Side-chain replacements in a minibinder against a Nif11 domain-containing protein

The target was a Nif11 domain-containing protein from Cyanophyceae, possibly a single domain of it: MSNHSGSRMLSEVITMLRREHCFEHLDKEKQQNLIEEIVHLAGYKYDCNSGEILEEHAEYFEICYCCLAKTSDLESGLCIECR

The starting design was a minibinder of 78 residues: MPGLTEAERRAQRLREYLVLIAMKPSPDTLLAIVERLGLAVAREEGDEELERRIRRVFRRVREGQDREHERMEPEVEQ

Backbone model:
């Protein structure tokens, strides 16, 4: 069982941060590192699901929402290994 | 003062949040920790504009939550 409400909340927070252009202040690697820290924290203590947090954002950050691989080669948010 | 690695800085940030992490898990606590993480990154970058935008986002998230709570006990007005 996973924390769907926390996962959706974080997906919405990320959407709002994108709308405010917050991530444009960071280069791609720093964006990816920040997202990875958020997802690990949310999964570790709050039982959130990385796919539910990141599916709508995976192509923007160039991160596979399944395995968190850093790649621009995504289809529907998934890297070659996870499709 | 000592030269810390990036991993050591992350561990120190986590320790500063231990009180919040040890509290009963809730959406408000998760939101607070994520905000503090974002602000810490902005401060490490020395980017005051980023810090201001992050604070604005989280203020708006909390204002939206307050509007939902206000609807739970109103007189029927609408």
């Amino acid at each position: 069982m996973s924390n769907h409400s926390g996962s959706r909340m974080l997906s919405e927070v990320i959407t709002m941060l994108r709308r405010e252009h917050c991530f444009e202040h960071l280069d791609k690697e720093k964006q990816q590192n920040l997202i990875e820290e958020i997802v690990h924290l949310a999964g570790y203590k709050y039982d959130c699901n990385s796919g539910e947090i990141l599916e709508e954002h995976a192509e923007y950050f160039e991160i596979c929402y399944c395995c968190l691989a850093k790649t621009s080669d995504l289809e529907s948010g998934l890297c070659i290994e996870c499709r | 003062m000592p030269g810390l690695t990036e991993a050591e800085r992350r561990a120190q940030r986590l320790r500063e949040y231990l009180v919040l992490i040890a509290m009963k898990p809730s959406p408000d606590t998760l939101l607070a920790i994520v905000e503090r993480l974002g602000l810490a990154v902005a401060r490490e970058e020395g980017d005051e504009e980023l810090e201001r935008r992050i604070r604005r986002v989280f203020r708006r998230v909390r204002e939206g939550q307050d509007r939902e709570h206000e609807r739970m006990e109103p007189e029927v007005e609408q």

The site was largely helical. The binder's second and third helices covered a hydrophobic surface that included target Met9, Leu10, Val13, Met16 and Ile38, bordered by the more polar Glu20, His25, Glu37 and Lys45. All structures and binding effects described here were predicted, and none was measured. Each candidate was made from the best binder so far, called the reference, and compared with it.

The first candidate had aspartate in place of Glu49 and tyrosine in place of both Arg53 and Val57, all in the third helix. Glu49 had touched target His25, Arg53 the backbone of target Glu20, and Val57 target Met16, Leu17 and Glu20. The combination was expected to hurt binding greatly, and the binder could not be placed reliably. Crowding at position 57 was a plausible but unisolated cause.

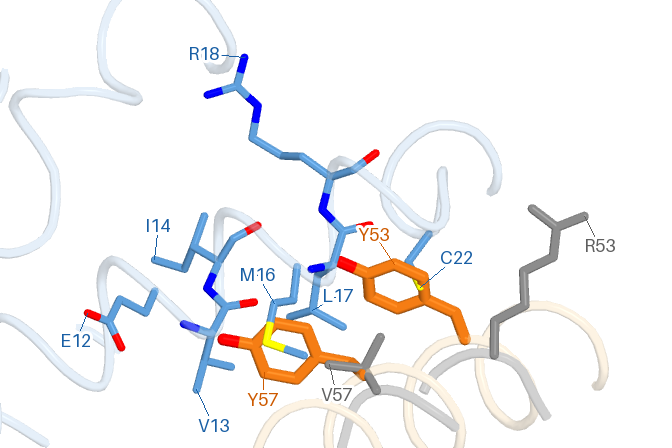
Tyrosines in place of Val57 and Arg53, overlaid on the reference pose near target Val13, Met16 and Leu17, with old side chains gray, new ones orange and target residues blue. The close-ups each come from a single predicted structure, whose polar contacts are dashed; the description keeps to bonds found in a majority of the models.

The second candidate combined tryptophan in place of Leu30, arginine in place of Leu50 and tyrosine in place of Val57. Leu30, in the second helix, had sat among target Met9, Leu10, Ala42 and Tyr46, and Leu50 against target Cys22 and His25. These replacements were expected to hurt severely. No dependable pose emerged, perhaps because larger side chains did not fit these packed positions.

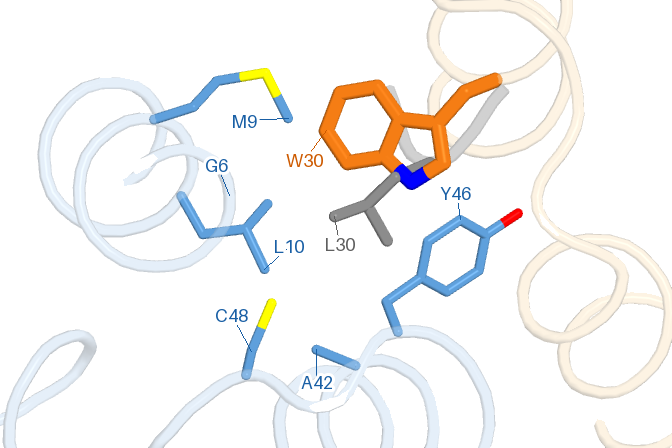
Tryptophan in place of Leu30, overlaid on the reference pose among target Met9, Leu10, Ala42 and Tyr46.

Next came alanine in place of Ile21, a first-helix residue resting on target Lys45. It was expected to help, and this candidate became the reference. Ala21 touched both Lys45 and Tyr46 of the target, while binder Arg10 gained a hydrogen bond to target Asn33 and binder Pro25 lost its packing on Tyr46. The smaller side chain may have let the helix settle closer.

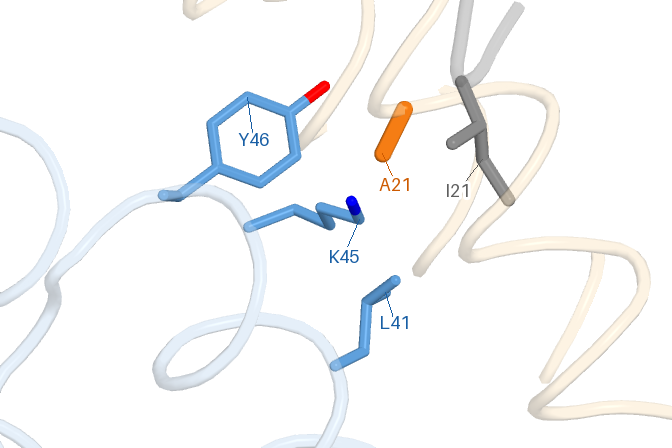
Alanine in place of Ile21, beside target Leu41, Lys45 and Tyr46.

The fourth candidate carried threonine in place of Leu14, arginine in place of Leu37 and serine in place of Leu50. Leu14 had no steady partner, whereas Leu37 had met target Leu34 and Glu37, and Leu50 target Cys22 and His25. The set was expected to hurt greatly. Without a trustworthy pose, contacts could not explain why.

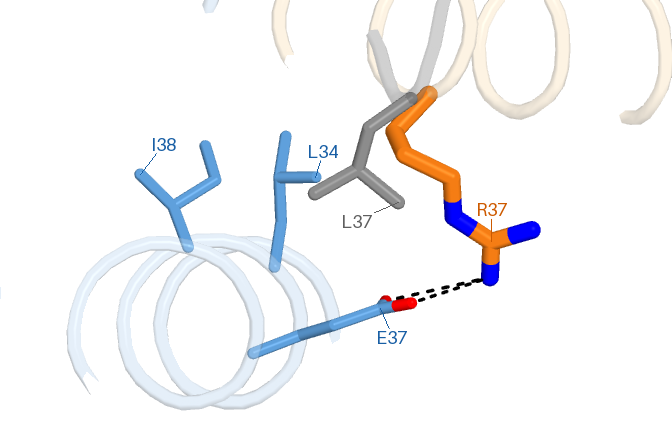
Arginine in place of Leu37, near target Leu34, Glu37 and Ile38.

Arginine in place of Leu37, in the second helix, was then tried alone. By itself it was expected to hurt greatly. Arg37 formed a salt bridge with target Glu37 but lost target Leu34, and binder Arg10 lost contacts with target Asn33 and Glu37. The charge pair apparently could not repay the disturbed packing.

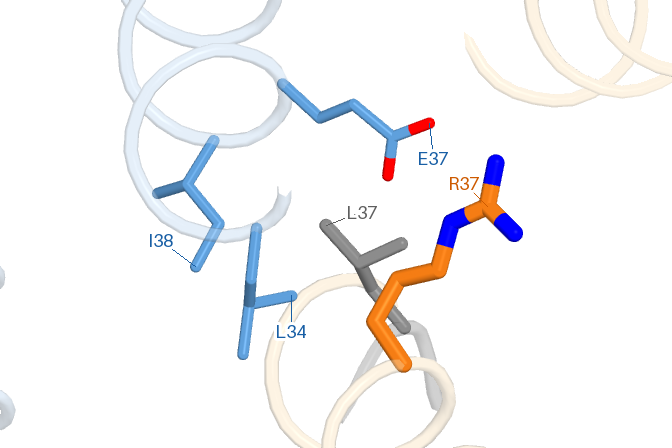
Arginine in place of Leu37 alone, with target Leu34, Glu37 and Ile38.

The sixth candidate had histidine in place of Lys24, aspartate in place of Pro27 and serine in place of Asp47. Lys24 and Pro27 had grazed target Tyr46 and Met9 respectively, and the loop residue Asp47 had hydrogen-bonded to target His25. Expected to help, all three were carried forward. Asp27, early in the second helix, hydrogen-bonded to target Asn3, Ser5 and the Gly6 backbone and packed against Met9. His24 remained marginal and Ser47 had no steady partner, so Asp27 seemed the likeliest contributor, though it was never tested alone.

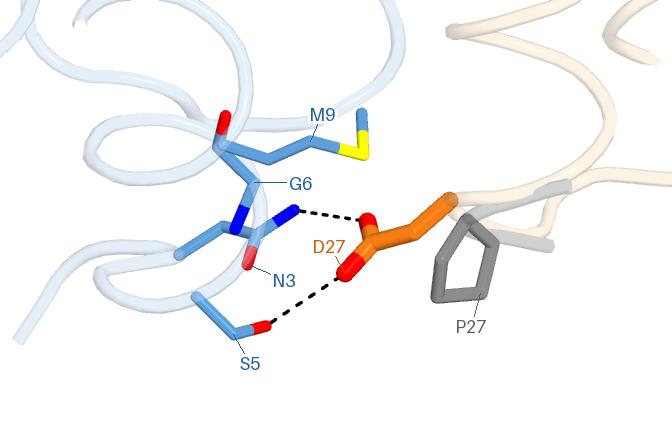
Aspartate in place of Pro27, with target Asn3, Ser5, Gly6 and Met9.

Glycine in place of Thr29, which had brushed target Tyr46, was paired with serine in place of Leu50, then resting on target Cys22. The pair was expected to help and entered the reference. Ser50 hydrogen-bonded to target His25, as did the backbone of binder His24 to target Tyr46. A small hydroxyl side chain may suit the polar edge around His25, although the glycine's share was unknown.

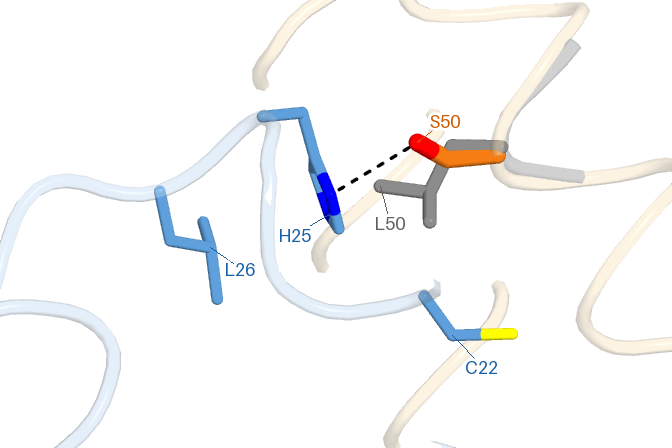
Serine in place of Leu50, beside target Cys22, His25 and Leu26.

The eighth candidate put glycine in place of Leu18, which had lain against target Lys45, and alanine in place of Val61, which had touched target Val13 and Met16. Little change in binding was expected, and the reference stood. Gly18 only skimmed Lys45 and Ala61 kept just Met16, suggesting that the lost packing was dispensable.

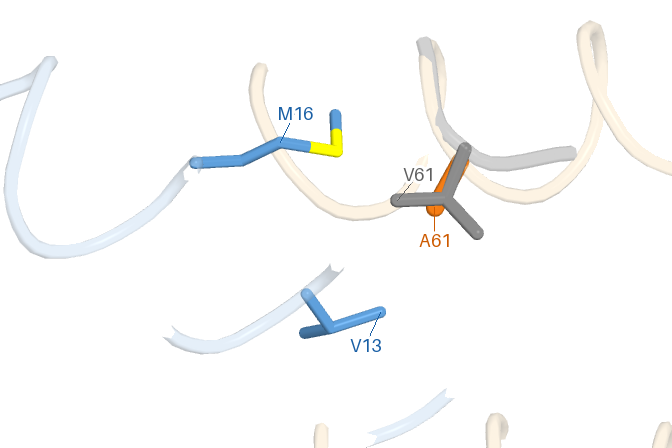
Alanine in place of Val61, with target Val13 and Met16.

Arginine in place of Leu37 was tried in the current reference, where the leucine touched target Leu34, Glu37 and Ile38. Again it was expected to hurt badly. Arg37 traded that packing for a salt bridge to Glu37, while binder Arg13 lost its own bridge there, so the arginines may have competed for one carboxylate.

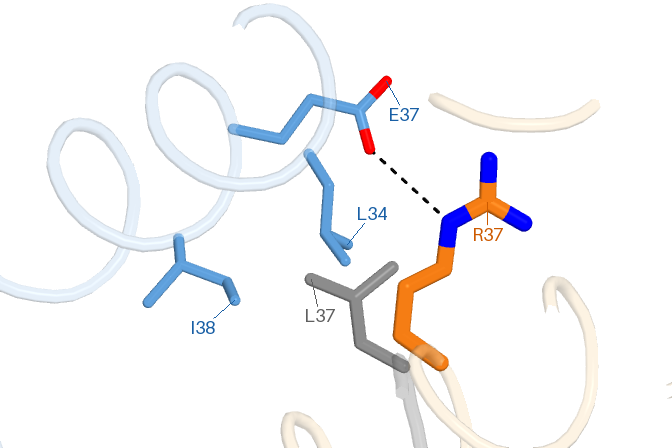
Arginine in place of Leu37, facing target Leu34, Glu37 and Ile38.

The tenth candidate had valine in place of Gly38, a second-helix position without steady contact. It was expected neither to help nor to hurt, and was not kept. Val38 only brushed target Leu34 and Ile38, probably burying too little surface to matter.

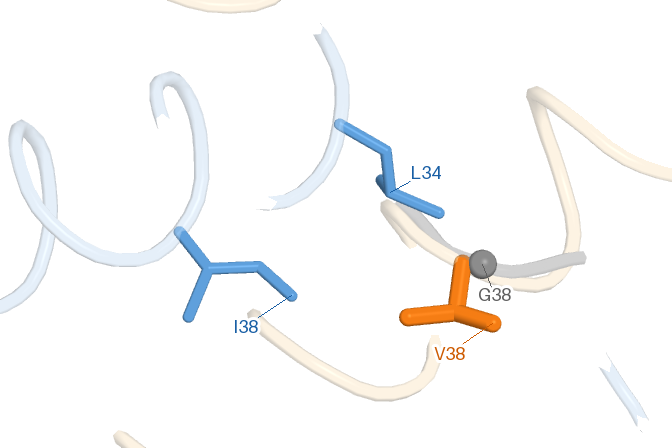
Valine in place of Gly38, near target Leu34 and Ile38.

Aspartate in place of Ala22, lysine in place of Arg56 and alanine in place of Glu77 came together. Only Arg56 had held a steady contact, a salt bridge to target Glu20. This candidate was expected to help and became the reference. Lys56 preserved the bridge, Ala77 stayed off the interface, and Asp22 added a bridge from the first helix to target Lys45. That new charge pair was a plausible, though unisolated, explanation.

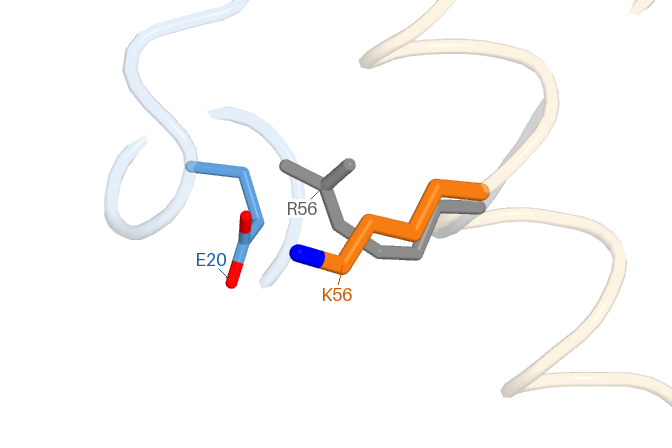
Lysine in place of Arg56, with target Glu20.

The twelfth candidate had valine in place of Glu51, a third-helix residue with no regular target partner. Binding was expected to stay much the same, and the reference was retained. The valine found no partner either, which probably explained the indifference.

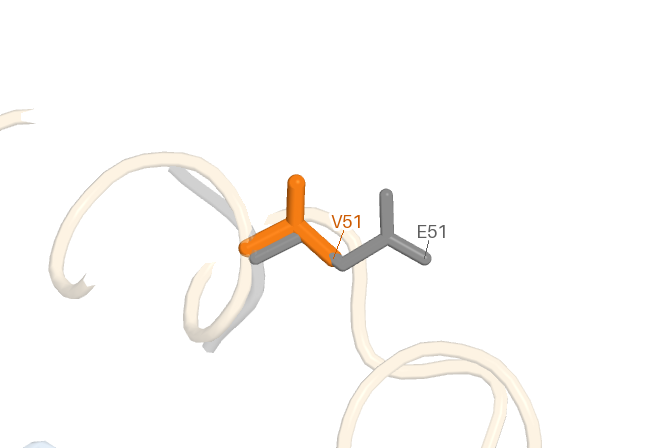
Valine in place of Glu51, with no target residue near enough to draw.

In the first helix, methionine in place of Arg10 accompanied histidine in place of Leu18. Arg10 had lain against target Asn33 and Glu37, and Leu18 against target Tyr44 and Lys45. No appreciable effect was expected, and neither was adopted. Both new side chains kept the same neighbours, suggesting tolerant positions.

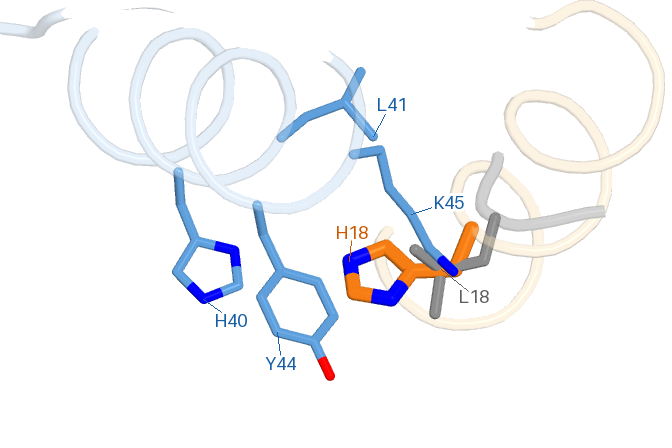
Histidine in place of Leu18, near target His40, Leu41, Tyr44 and Lys45.

The fourteenth candidate had isoleucine in place of Glu6, which had grazed target Asn33, and tyrosine in place of Leu30, still enclosed by target Met9, Leu10, Ala42 and Tyr46. Together they were expected to hurt greatly, and no reliable pose was found. A bulky, hydroxyl-bearing ring probably suited this hydrophobic pocket poorly, although the isoleucine could not be excluded.

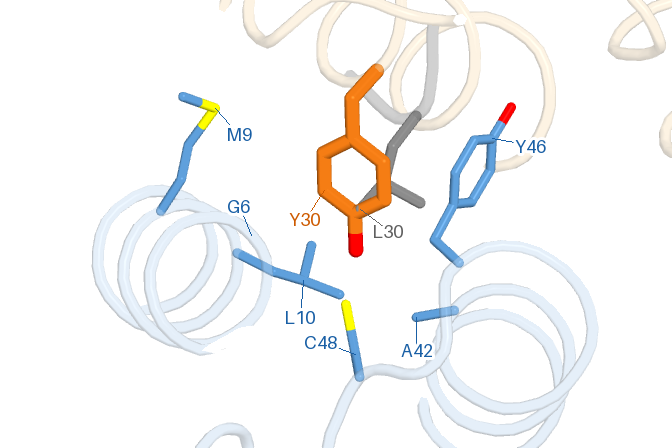
Tyrosine in place of Leu30, among target Met9, Leu10, Ala42 and Tyr46.

Arginine in place of Pro25 altered a loop residue in light contact with target Tyr46. It was expected to hurt and was dropped. Arg25 touched Tyr46 just as lightly, so contacts offered no explanation; proline may have steadied the loop.

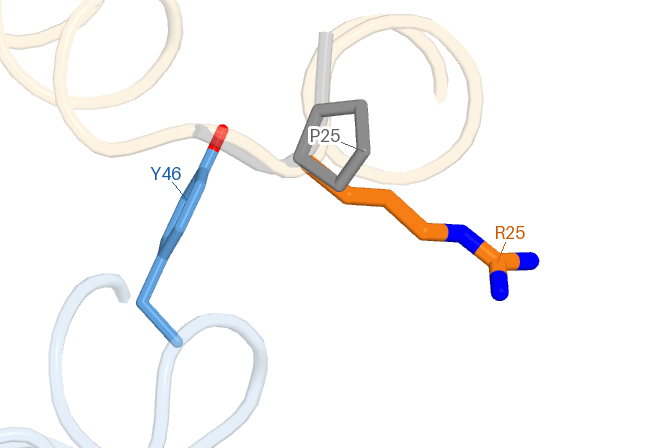
Arginine in place of Pro25, beside target Tyr46.

Proline in place of Leu30 changed only the residue in the pocket between target Met9 and Tyr46. The replacement was expected to hurt severely, and the binder's position became uncertain. Proline would fill less of the pocket and, lacking a backbone amide hydrogen, may have distorted the second helix.

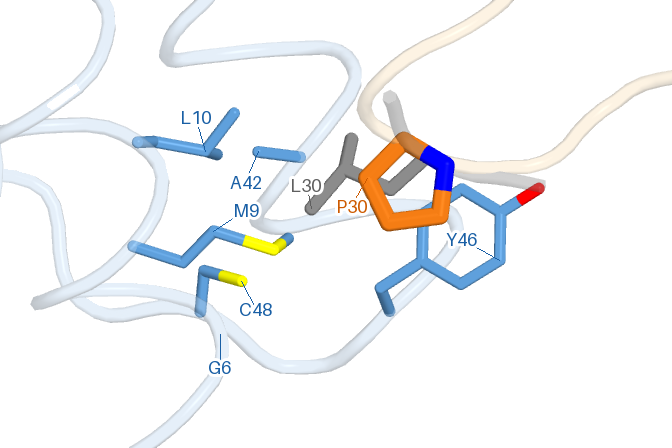
Proline in place of Leu30, among target Met9, Leu10, Ala42 and Tyr46.

The seventeenth candidate had serine in place of Tyr17, a first-helix residue that had scarcely reached target Leu41. It was expected to help and was kept. Ser17 packed against Leu41, binder Arg10 gained a hydrogen bond to the backbone of target Asn33, and binder Val34 met target Leu10. Removing the ring may have seated the helix better, even though Arg10 neared the like-charged target Lys70 and binder Leu37 lost target Leu34 and Glu37.

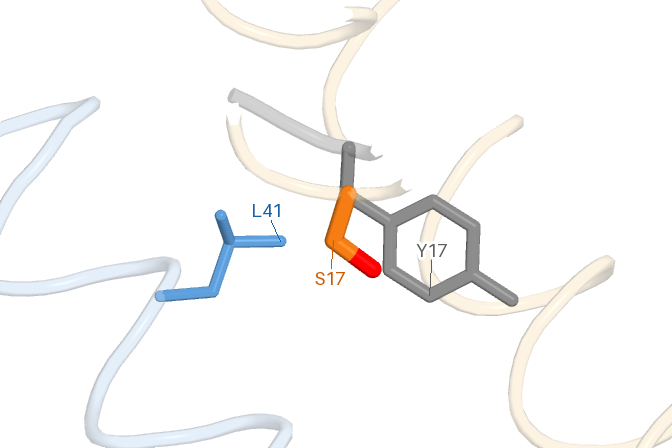
Serine in place of Tyr17, with target Leu41.

This candidate was the best overall, with a confidently modelled interface and far better predicted binding than the start: MPGLTEAERRAQRLRESLVLADMHPSDDGLLAIVERLGLAVAREEGSEESERRIRKVFRRVREGQDREHERMEPEVAQ

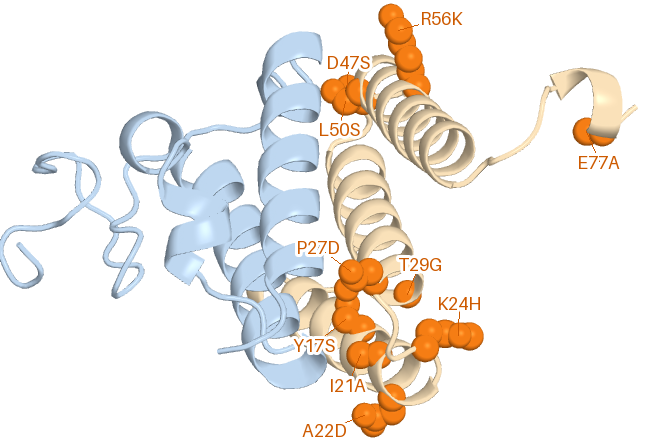
The final complex, with the target pale blue, the binder pale orange and side chains that differ from the start as orange spheres.

The predictions favored a hydrophobic centre on the binder's second helix, with leucine at 30 in the pocket of target Met9, Leu10, Ala42 and Tyr46, and leucine at 37 beside target Ile38. Binder Ile33, Val34, Val57 and Phe58 extended this surface. On the first helix they favored small side chains at 17 and 21, facing target Leu41, Lys45 and Tyr46. Around the edge, the favored combinations placed aspartate at 27 near target Asn3 and Ser5, aspartate at 22 opposite target Lys45, serine at 50 beside target His25, and a positive charge at 56 opposite target Glu20. They disfavored arginine at 37 despite its salt bridge, arginine at 25, proline at 30, and combinations that put large aromatic rings at 30 or 57.